How does an antibody grip a surface where flexible, charged side chains, which are costly to take out of water, lie among small nonpolar patches? That is the chemical problem posed by this largely helical site on a bacterial metalloregulator, a transcription factor of the ArsR/SmtB family.

Target sequence: METITLHHSAPQAVSLLKAMANERRLLILCYLLEGELSVGTMSDRLELSQSALSQHLAWLRRDGLVATRKESQTVFYRLRSQEVKSMIQLLQQMYC

Starting antibody Fv: VH: EVQLQESGPGLVKPGGSLSLSCAASGFSFVTYLMSWVRQTPERGLEWVAYINPFGIIEYAPSTVKGRFTVSRDNAKNTLYLQMNSLTSEDTAVYYCAAEGPDIPNALAYWGQGTLVTVSS VL: DIQMTQSPASLSASVGDRVTITCRASENIYSLLAWYQQKPGKSPKLLVYNANNLAEGVPSRFSGSGSGTDFSLTISSLQPEDFATYYCQHHLSDVWTFGSGTKLEIK

Co-folded model of the target and the binder:
């Protein structure tokens, strides 16, 4: 490997890692490996208030880790891409 | 001290095109979500588009989608808005605004705004 | 799209008064609401995020409250610099909507 290009994109990579550097957000991402979930379903499973959960989800969406789909008045969240899924699966294999 | 400064020519005829830029300083631009927001006395504040640190883009409803393109140049710390097929309804003050990792879910920094006038 | 309804559209008050401005969302937005202040000829300034968190440098006389669909911004003792227009905004989905604004004028 001649040159590692990550150092030109390091601030973006660090921003992504900072979005994941929270116990609650990591658990959210792990649950989303199952497929898309609503705020209500995740709130019940994680035993977090919907207010606290929604703030974490909005942060994850801002940084591109999750995407949304709206059905009527219900918002469903999913992992944004296969690359994100693979990254979360690796963390799950190592620690979860 | 954070600074956001919009630029642009300010006057264009209906059907025309205009490119706005916003120069940023005083923060790590590459880690911020950048937005365009416009304002008129009649409609108030209207979010136009955002582009996140990774190049993920969202546009406001179909009134601007397809005519406007947002982009960023992280090497130049500059946000851009390309506006095409302009109508008089696009006349507004255009702000650039930023959301950073420290204050999520809100636009913490705003430029001074630039007036775009679309008229014959 | 989620509609944001602010009330009142305008109000007059005196220095020292306590005022409350409300914002109602057409759907549950949990706590994903921000408040902005805008003075004539100036750009908006963030006051409150996530419904009740004061932004850095904002005086403690400002406070936000609410969740779900009903939110309010309270100024406990108006100062001369507080006369401005106030806007709410939600961040629930990828389409962000502002309220129509509340103009606070000196009586």
């Amino acid at each position: 490997m001649e040159t590692i290009t990550l150092h030109h994109s390091a601030p973006q990579a660090v921003s992504l890692l900072k979005a994941m550097a929270n116990e609650r957000r990591l658990l959210i991402l792990c649950y989303l490996l199952e497929g898309e979930l609503s705020v209500g379903t995740m709130s019940d499973r994680l035993e977090l208030s919907q207010s606290a959960l929604s703030q974490h989800l909005a942060w994850l969406r801002r940084d591109g880790l999750v995407a949304t789909r709206k059905e009527s008045q219900t918002v469903f969240y999913r992992l944004r891409s296969q690359e994100v899924k693979s990254m979360i699966q690796l963390l799950q294999q190592m620690y979860c | 001290e954070v600074q956001l400064q919009e630029s642009g020519p300010g006057l264009v005829k209906p059907g025309g095109s205009l490119s706005l830029s916003c120069a940023a300083s005083g923060f790590s631009f590459v880690t911020y979500l950048m937005s365009w927001v416009r304002q008129t006395p009649e409609r108030g504040l209207e979010w136009v588009a955002y582009i996140n640190p990774f190049g993920i883009i969202e546009y406001a409803p179909s009134t601007v989608k397809g005519r406007f393109t947002v982009s960023r140049d992280n090497a130049k710390n500059t946000l851009y808005l390309q506006m095409n097929s302009l109508t008089s309804e696009d006349t507004a003050v255009y702000y650039c605004a930023a959301e950073g990792p420290d204050i999520p879910n809100a636009l913490a920094y705003w430029g001074q705004g630039t007036l775009v006038t679309v008229s014959s | 799209d989620i509609q944001m309804t602010q009330s009142p559209a305008s109000l007059s008050a005196s220095v020292g008064d306590r005022v409350t401005i409300t914002c109602r969302a057409s759907e549950n937005i949990y706590s994903l609401l921000a408040w902005y202040q805008q003075k004539p000829g100036k750009s908006p300034k963030l006051l409150v995020y996530n419904a009740n968190n004061l932004a850095e440098g904002v005086p403690s006389r400002f406070s936000g409250s609410g969740s779900g669909t009903d939110f309010s911004l309270t100024i406990s003792s108006l100062q001369p610099e507080d006369f401005a227009t106030y806007y709410c905004q939600h961040h629930l989905s990828d389409v962000w909507t502002f309220g129509s604004g509340t103009k606070l004028e000196i009586k």

All structures and outcomes here come from a computer model and, however plausible, have not been checked by experiment. HC and LC mark residues of the antibody's heavy and light chains, numbered sequentially along each chain; residues without a prefix belong to the target. Each candidate is made from the best design so far and compared with it.

Problem: CDR-H3 has a small polar amide at HC position 105. What follows from an aromatic ring, HC Asn105→Phe?

Solution: The substitution is predicted to boost binding and is carried forward. Asparagine only grazes Gln55, Ala58 and Trp59, whereas phenylalanine rests against Ala58, Arg61 and Arg62. Arginine offers a hydrocarbon stem and a flat charged tip, both good partners for a ring, which probably explains the gain. HC Thr31 and HC Pro53 also gain contact with Arg62, and HC Asp102 with Trp59, while LC Leu32 leaves Ala58.

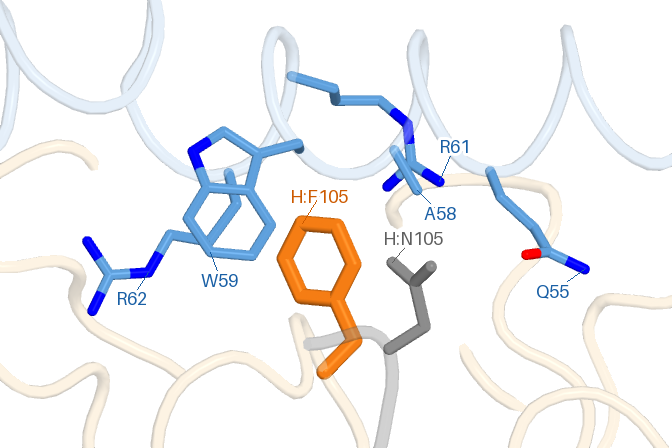
HC Asn105→Phe near Ala58, Arg61 and Arg62, with the old side chain gray, the new one orange and target residues blue. Here and below, any dashes link polar atoms that lie close in one sampled model; a bond that most other predictions lack is treated as absent in the text.

Problem: What happens when LC Ser93→Gly removes a side chain from CDR-L3?

Solution: This candidate scores far below the best design so far. Glycine makes a backbone hydrogen bond to Arg61, which serine hardly reaches, but three recently gained contacts vanish: HC Pro53 with Arg62, HC Asp102 with Trp59 and HC Phe105 with Arg61. A more flexible loop may unsettle the wider interface.

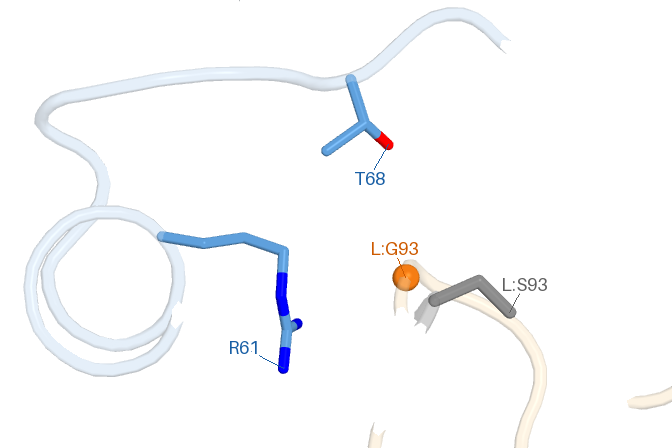
LC Ser93→Gly beside Arg61 and Thr68.

Problem: And if the same position gains a methyl group, through LC Ser93→Thr?

Solution: The calculation favors this, and threonine stays. It only brushes Arg61 and Lys70, so direct contacts explain little. Its branched side chain may steady the loop, which would fit the glycine result.

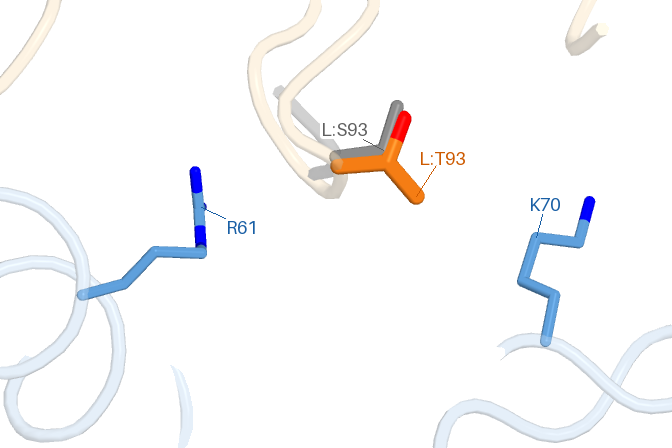
LC Ser93→Thr beside Arg61 and Lys70.

Problem: HC Ile56→Glu, HC Glu99→Leu and LC Asp94→Gln add one negative charge and remove two. How does the design respond?

Solution: The combination is expected to hurt badly. Beforehand, HC Ile56 lies against Arg80, while HC Glu99 and LC Asp94 form salt bridges with Arg62 and Arg61, respectively. Afterward, the model cannot place the antibody reliably. Losing both bridges is a plausible cause, but no single substitution can be blamed.

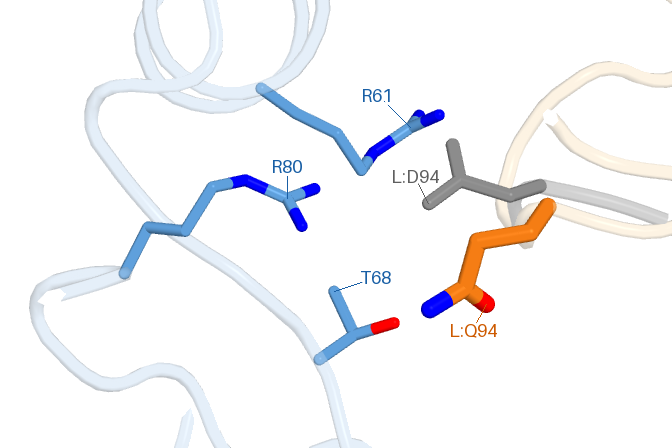
LC Asp94→Gln near Arg61, Thr68 and Arg80, with the candidate laid onto the earlier design's pose.

Problem: What does a positive charge do in CDR-H2, as HC Pro53→Lys?

Solution: It is predicted to diminish binding. Lysine keeps the backbone hydrogen bond to Gln12 and adds a hydrogen bond to Ser15 and a salt bridge with Asp63. However, it puts like charge near Arg62, where proline simply packs. HC Thr31 and HC Asn52 lose their hydrogen bonds to Arg62, and HC Phe54 leaves Gln12. In this setting, the costs apparently outweigh the new bonds.

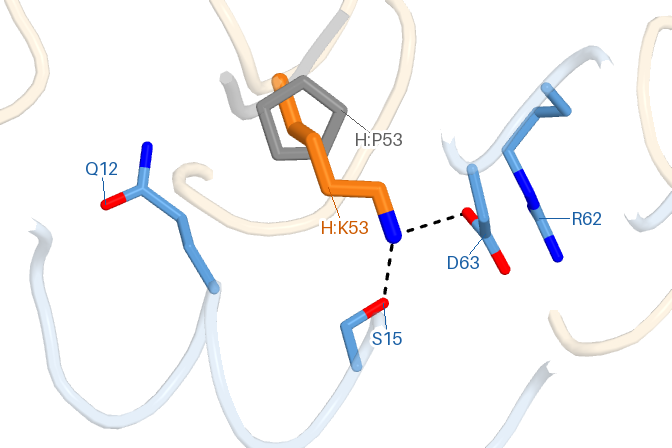
HC Pro53→Lys among Gln12, Ser15, Arg62 and Asp63.

Problem: How do LC Leu32→Tyr, LC Leu92→Gly and LC Asp94→Thr fare together?

Solution: They are strongly disfavored by the calculation. Tyrosine hydrogen-bonds to the backbone of Ser54 and exchanges contact with Gln55 for Ala58. Glycine gives up both Val75 and a backbone hydrogen bond to Arg61, and threonine forfeits the Arg61 salt bridge. LC Ser31 and LC Asn50 also lose their hold on Gln55. The accumulated losses probably matter more than the gains.

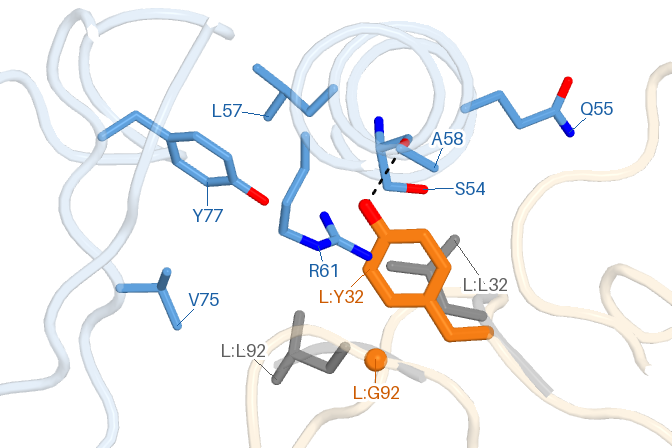
LC Leu32→Tyr and LC Leu92→Gly with Ser54, Gln55, Ala58, Arg61 and Val75.

Problem: HC Phe54→Leu trades a ring for a smaller aliphatic group. What is the effect?

Solution: Predicted binding is about the same, so phenylalanine remains. The ring leans on Gln12 and Asp63, which leucine scarcely reaches. Packing against these polar residues seems to be worth little.

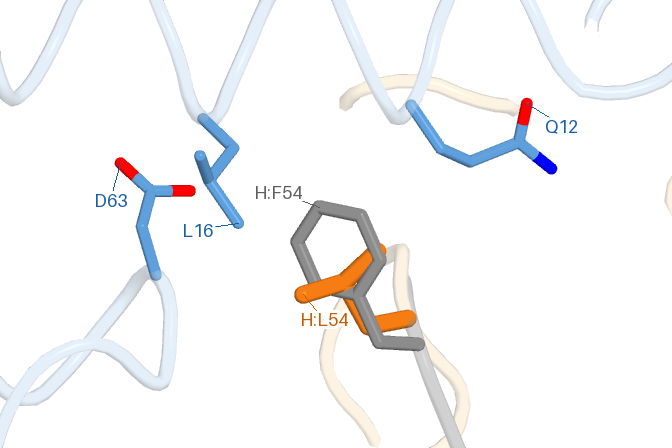
HC Phe54→Leu near Gln12, Leu16 and Asp63.

Problem: What about trimming a ring from CDR-H1, with HC Tyr32→Ala?

Solution: The candidate scores about level and is not adopted. Either residue makes only glancing contact with Arg62, and the sole loss is between HC Val30 and Gln12. The tyrosine appears peripheral to the interface.

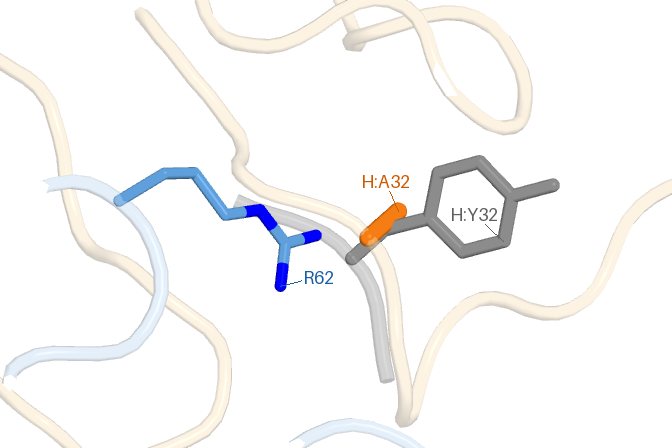
HC Tyr32→Ala beside Arg62.

Problem: Three loops change at once in HC Pro104→Ala, LC Tyr30→Phe and LC Asp94→Pro. Where does that leave the design?

Solution: The calculation shows no clear preference, and none is kept. Alanine preserves the contacts with Ala58, Trp59 and Arg62, as phenylalanine does those with Val39, Gln50 and Ser54. LC Pro94 loses the salt bridge and merely skims Arg61 and Thr68. That bridge therefore seems dispensable here, although the substitutions could be offsetting one another.

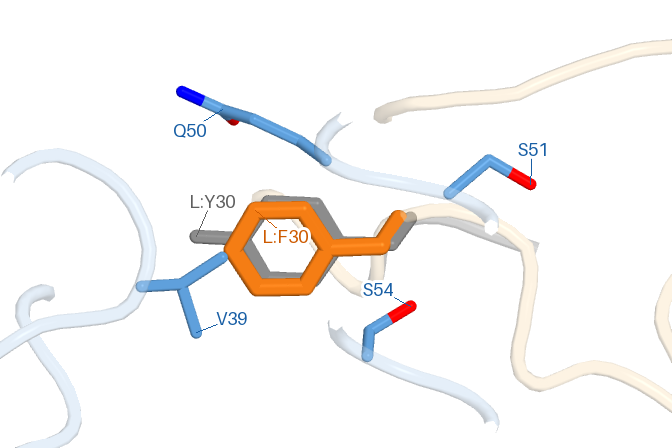
LC Tyr30→Phe with Val39, Gln50, Ser51 and Ser54.

Problem: What comes of adding a hydroxyl, with HC Phe54→Tyr?

Solution: Little change in binding is expected, and the best design so far stands. Tyrosine retains the packing against Gln12 and Asp63 and adds hydrogen bonds to the backbones of Gln12 and Leu16. These may only repay the cost of taking the hydroxyl out of water.

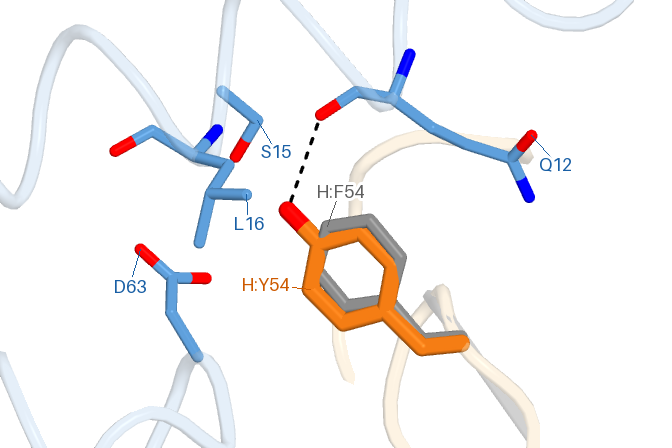
HC Phe54→Tyr near Gln12, Ser15, Leu16 and Asp63.

Problem: How does CDR-L3 respond to an imidazole ring, LC Thr93→His?

Solution: Predicted binding falls sharply. Threonine sits at the fringe of Arg61 and Lys70, but histidine yields no dependable arrangement of the complex, so its contacts are unknown. Taken with glycine and serine, this suggests that the position suits a compact side chain.

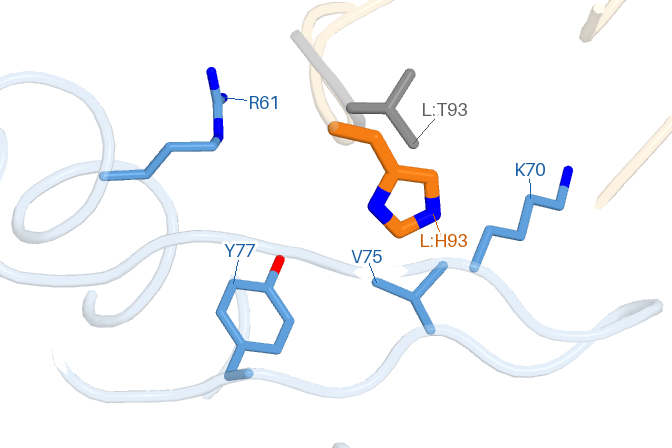
LC Thr93→His near Arg61, Lys70, Val75 and Tyr77.

Problem: What happens when HC Pro53→Lys, HC Phe54→Leu and HC Glu99→Asp arrive together?

Solution: The trio is expected to help, and all three are carried forward. Lysine gives up proline's contacts with Gln12 and Arg62, packs against Ser15 and forms a salt bridge with Asp63, now without a close approach to the charge of Arg62. Leucine trades the ring's packing for light contact with Asp63 and Gly64. Aspartate keeps the salt bridge to Arg62, which gains packing from HC Leu33 and backbone hydrogen bonds from HC Gly100 and HC Pro101, while losing one from HC Thr31.

Alone, the lysine is disfavored and the leucine neutral, so context matters. Perhaps the shorter acid draws Arg62 toward CDR-H3 and away from the lysine, but aspartate is never tested by itself.

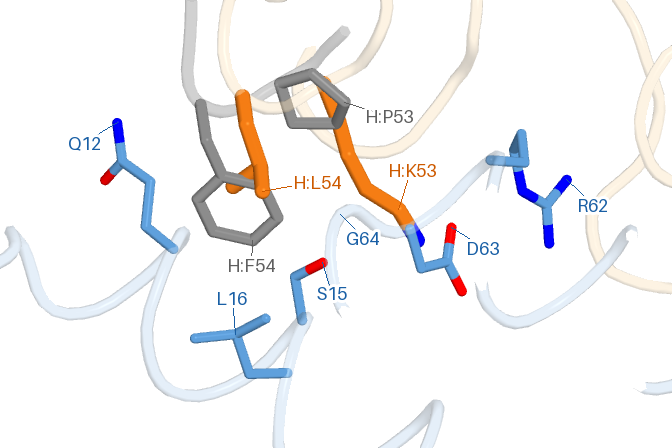
HC Pro53→Lys and HC Phe54→Leu with Ser15, Arg62, Asp63 and Gly64.

Problem: Suppose the new leucine becomes small and polar, HC Leu54→Ser. What then?

Solution: The prediction hardly moves, and leucine stays. Its faint contacts with Asp63 and Gly64 give way to no lasting contact at all, further evidence that this side chain contributes little.

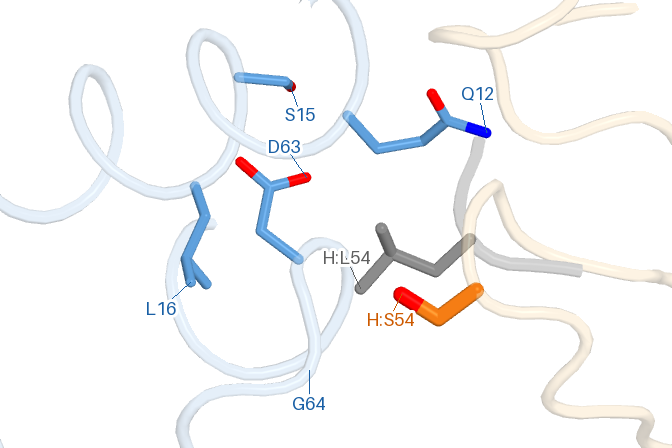
HC Leu54→Ser near Gln12, Asp63 and Gly64.

Problem: HC Ile56→Phe, LC Ser31→Thr and LC Thr93→Leu each add bulk. How does the candidate compare?

Solution: It scores below the best design so far. Phenylalanine keeps contact with Arg80 and adds Gly64. LC Thr31 still hydrogen-bonds to Gln55 but only packs against Ser51, and LC Leu93 meets Val75, where threonine by now rests on Lys70. The lost hydrogen bond to Ser51 or the larger residue in CDR-L3 could be responsible; their effects cannot be separated.

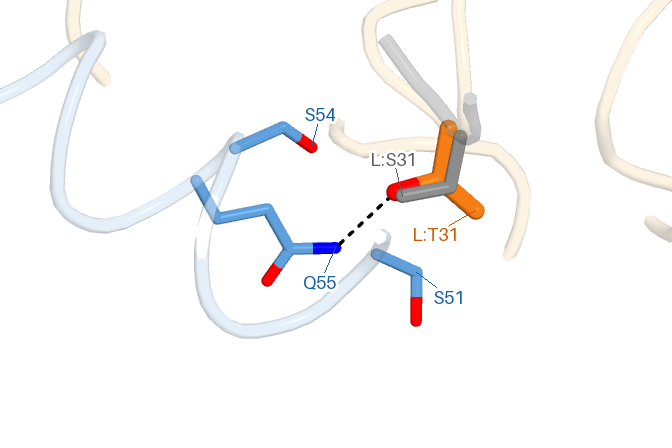
LC Ser31→Thr with Ser51, Ser54 and Gln55.

Problem: What does an amide do at that CDR-L1 position, as LC Ser31→Asn alone?

Solution: It is expected neither to help nor to hurt, and serine is retained. Asparagine replaces the hydrogen bonds to Ser51 and Gln55 with packing against both, so those bonds do not appear essential.

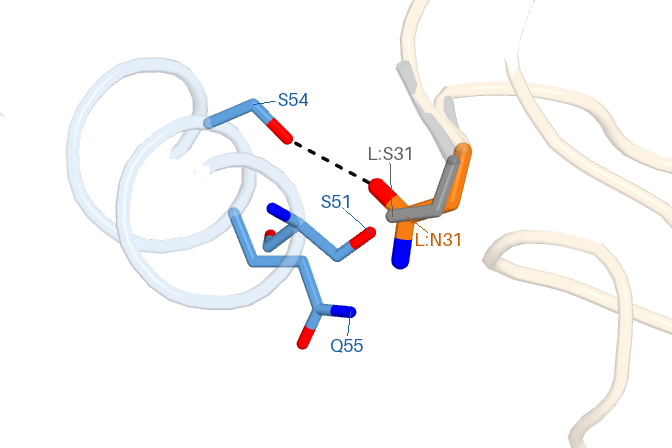
LC Ser31→Asn with Ser51, Ser54 and Gln55.

Problem: Consider two aromatics and an acid: HC Asn52→Tyr, HC Asp102→Trp and LC Leu92→Glu. What is the result?

Solution: The set is predicted to diminish binding greatly. Tyrosine reaches Ser15 and Asp63 but drops asparagine's hydrogen bond to the Arg62 backbone. Tryptophan, despite its size, touches Trp59 less than aspartate does. Glutamate keeps the backbone bond to Arg61 but loses nonpolar Val75. HC Lys53 also stops packing against Ser15 and Asp63, and HC Pro101 releases Arg62, suggesting that the fit around this arginine is disturbed.

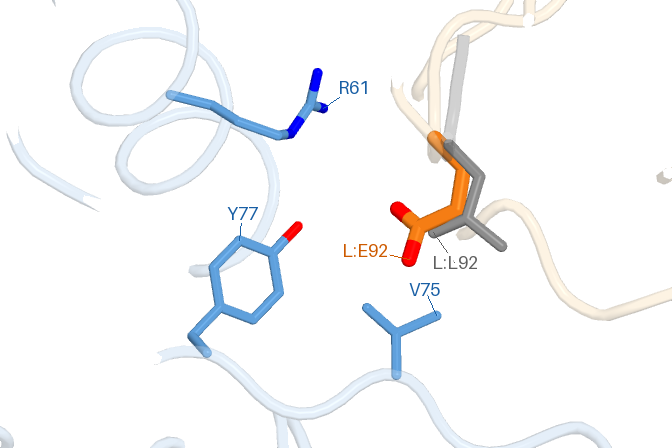
LC Leu92→Glu beside Arg61, Val75 and Tyr77.

Problem: HC Asp99→Ser, HC Pro104→Arg and LC Leu92→Tyr alter both CDR3 loops. How does the calculation judge them?

Solution: It disfavors them heavily. Serine loses the Arg62 salt bridge, and the new arginine retains Trp59 but not proline's contacts with Ala58 and Arg62. HC Pro101 parts from Arg62 and HC Asp102 from Trp59. Tyrosine preserves leucine's contacts with Arg61 and Val75, so a more positive CDR-H3 facing Arg62 is the likelier, though unproven, cause.

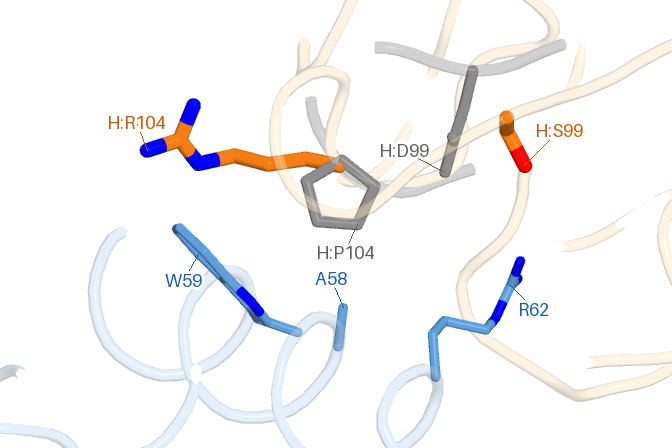
HC Pro104→Arg and HC Asp99→Ser with Ala58, Trp59 and Arg62.

Problem: What follows from placing an acid in CDR-H1, with HC Leu33→Glu?

Solution: This substitution is expected to hurt severely. Like leucine, glutamate lies against Arg62, but it forms no salt bridge and comes close to negatively charged Asp63. HC Asn52 loses its hydrogen bond to the Arg62 backbone, and HC Lys53 its packing against Asp63. Repulsion from the arginine's acidic neighbor probably drives the result.

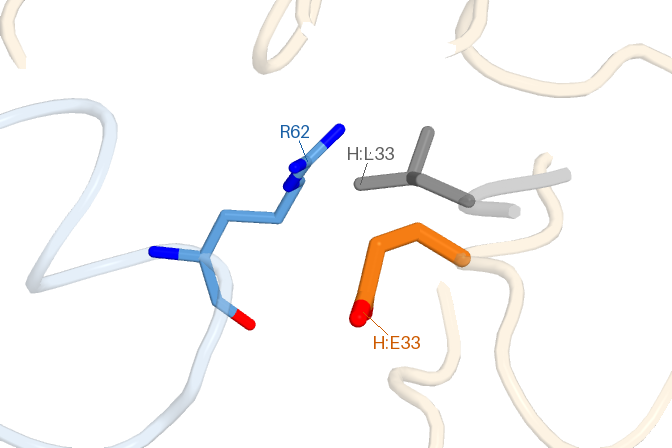
HC Leu33→Glu beside Arg62.

The best design overall scores far above the start. It carries HC Pro53→Lys, HC Phe54→Leu, HC Glu99→Asp, HC Asn105→Phe and LC Ser93→Thr, and its interface is modelled with confidence.

Final design: VH: EVQLQESGPGLVKPGGSLSLSCAASGFSFVTYLMSWVRQTPERGLEWVAYINKLGIIEYAPSTVKGRFTVSRDNAKNTLYLQMNSLTSEDTAVYYCAADGPDIPFALAYWGQGTLVTVSS VL: DIQMTQSPASLSASVGDRVTITCRASENIYSLLAWYQQKPGKSPKLLVYNANNLAEGVPSRFSGSGSGTDFSLTISSLQPEDFATYYCQHHLTDVWTFGSGTKLEIK

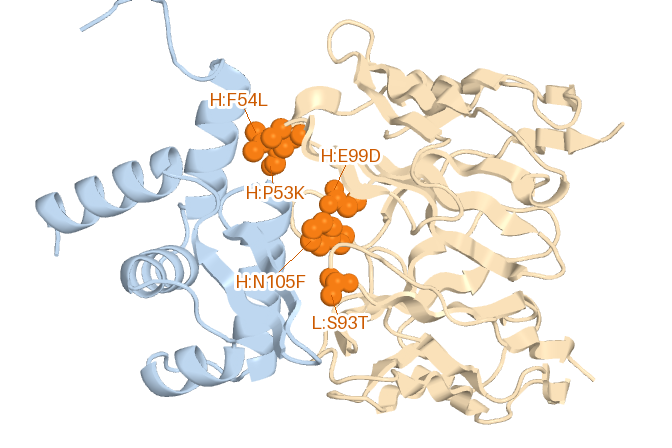
The whole final complex, with the target pale blue, the antibody pale orange and side chains that differ from the start as orange spheres.

What, then, does this target want? The predictions favor a binder that surrounds Arg61 and Arg62 with both nonpolar surface and polar partners. An aromatic ring at HC position 105 covers these arginines and Ala58, supported by nonpolar HC Leu33 and compact HC Pro104. Arg62 takes an acid at HC position 99 and hydrogen bonds from HC Asn52 and the CDR-H3 backbone. HC Lys53 pairs with Asp63, but is favored only alongside HC Leu54 and HC Asp99.

On the light chain, the favored design holds Arg61 through the CDR-L3 backbone and LC Asp94, sets LC Leu92 against Val75, and lays an aromatic residue at LC position 30 over Val39. Threonine is the preferred residue among those tried at LC position 93, whereas HC positions 32 and 54 appear tolerant.

The predictions argue against glycine or histidine at LC position 93, an acid at HC position 33 near Asp63, and combinations that strip Arg62 of its partners. An added hydrogen bond or salt bridge is no assurance of a predicted gain, so each new charge needs weighing against all of its neighbors.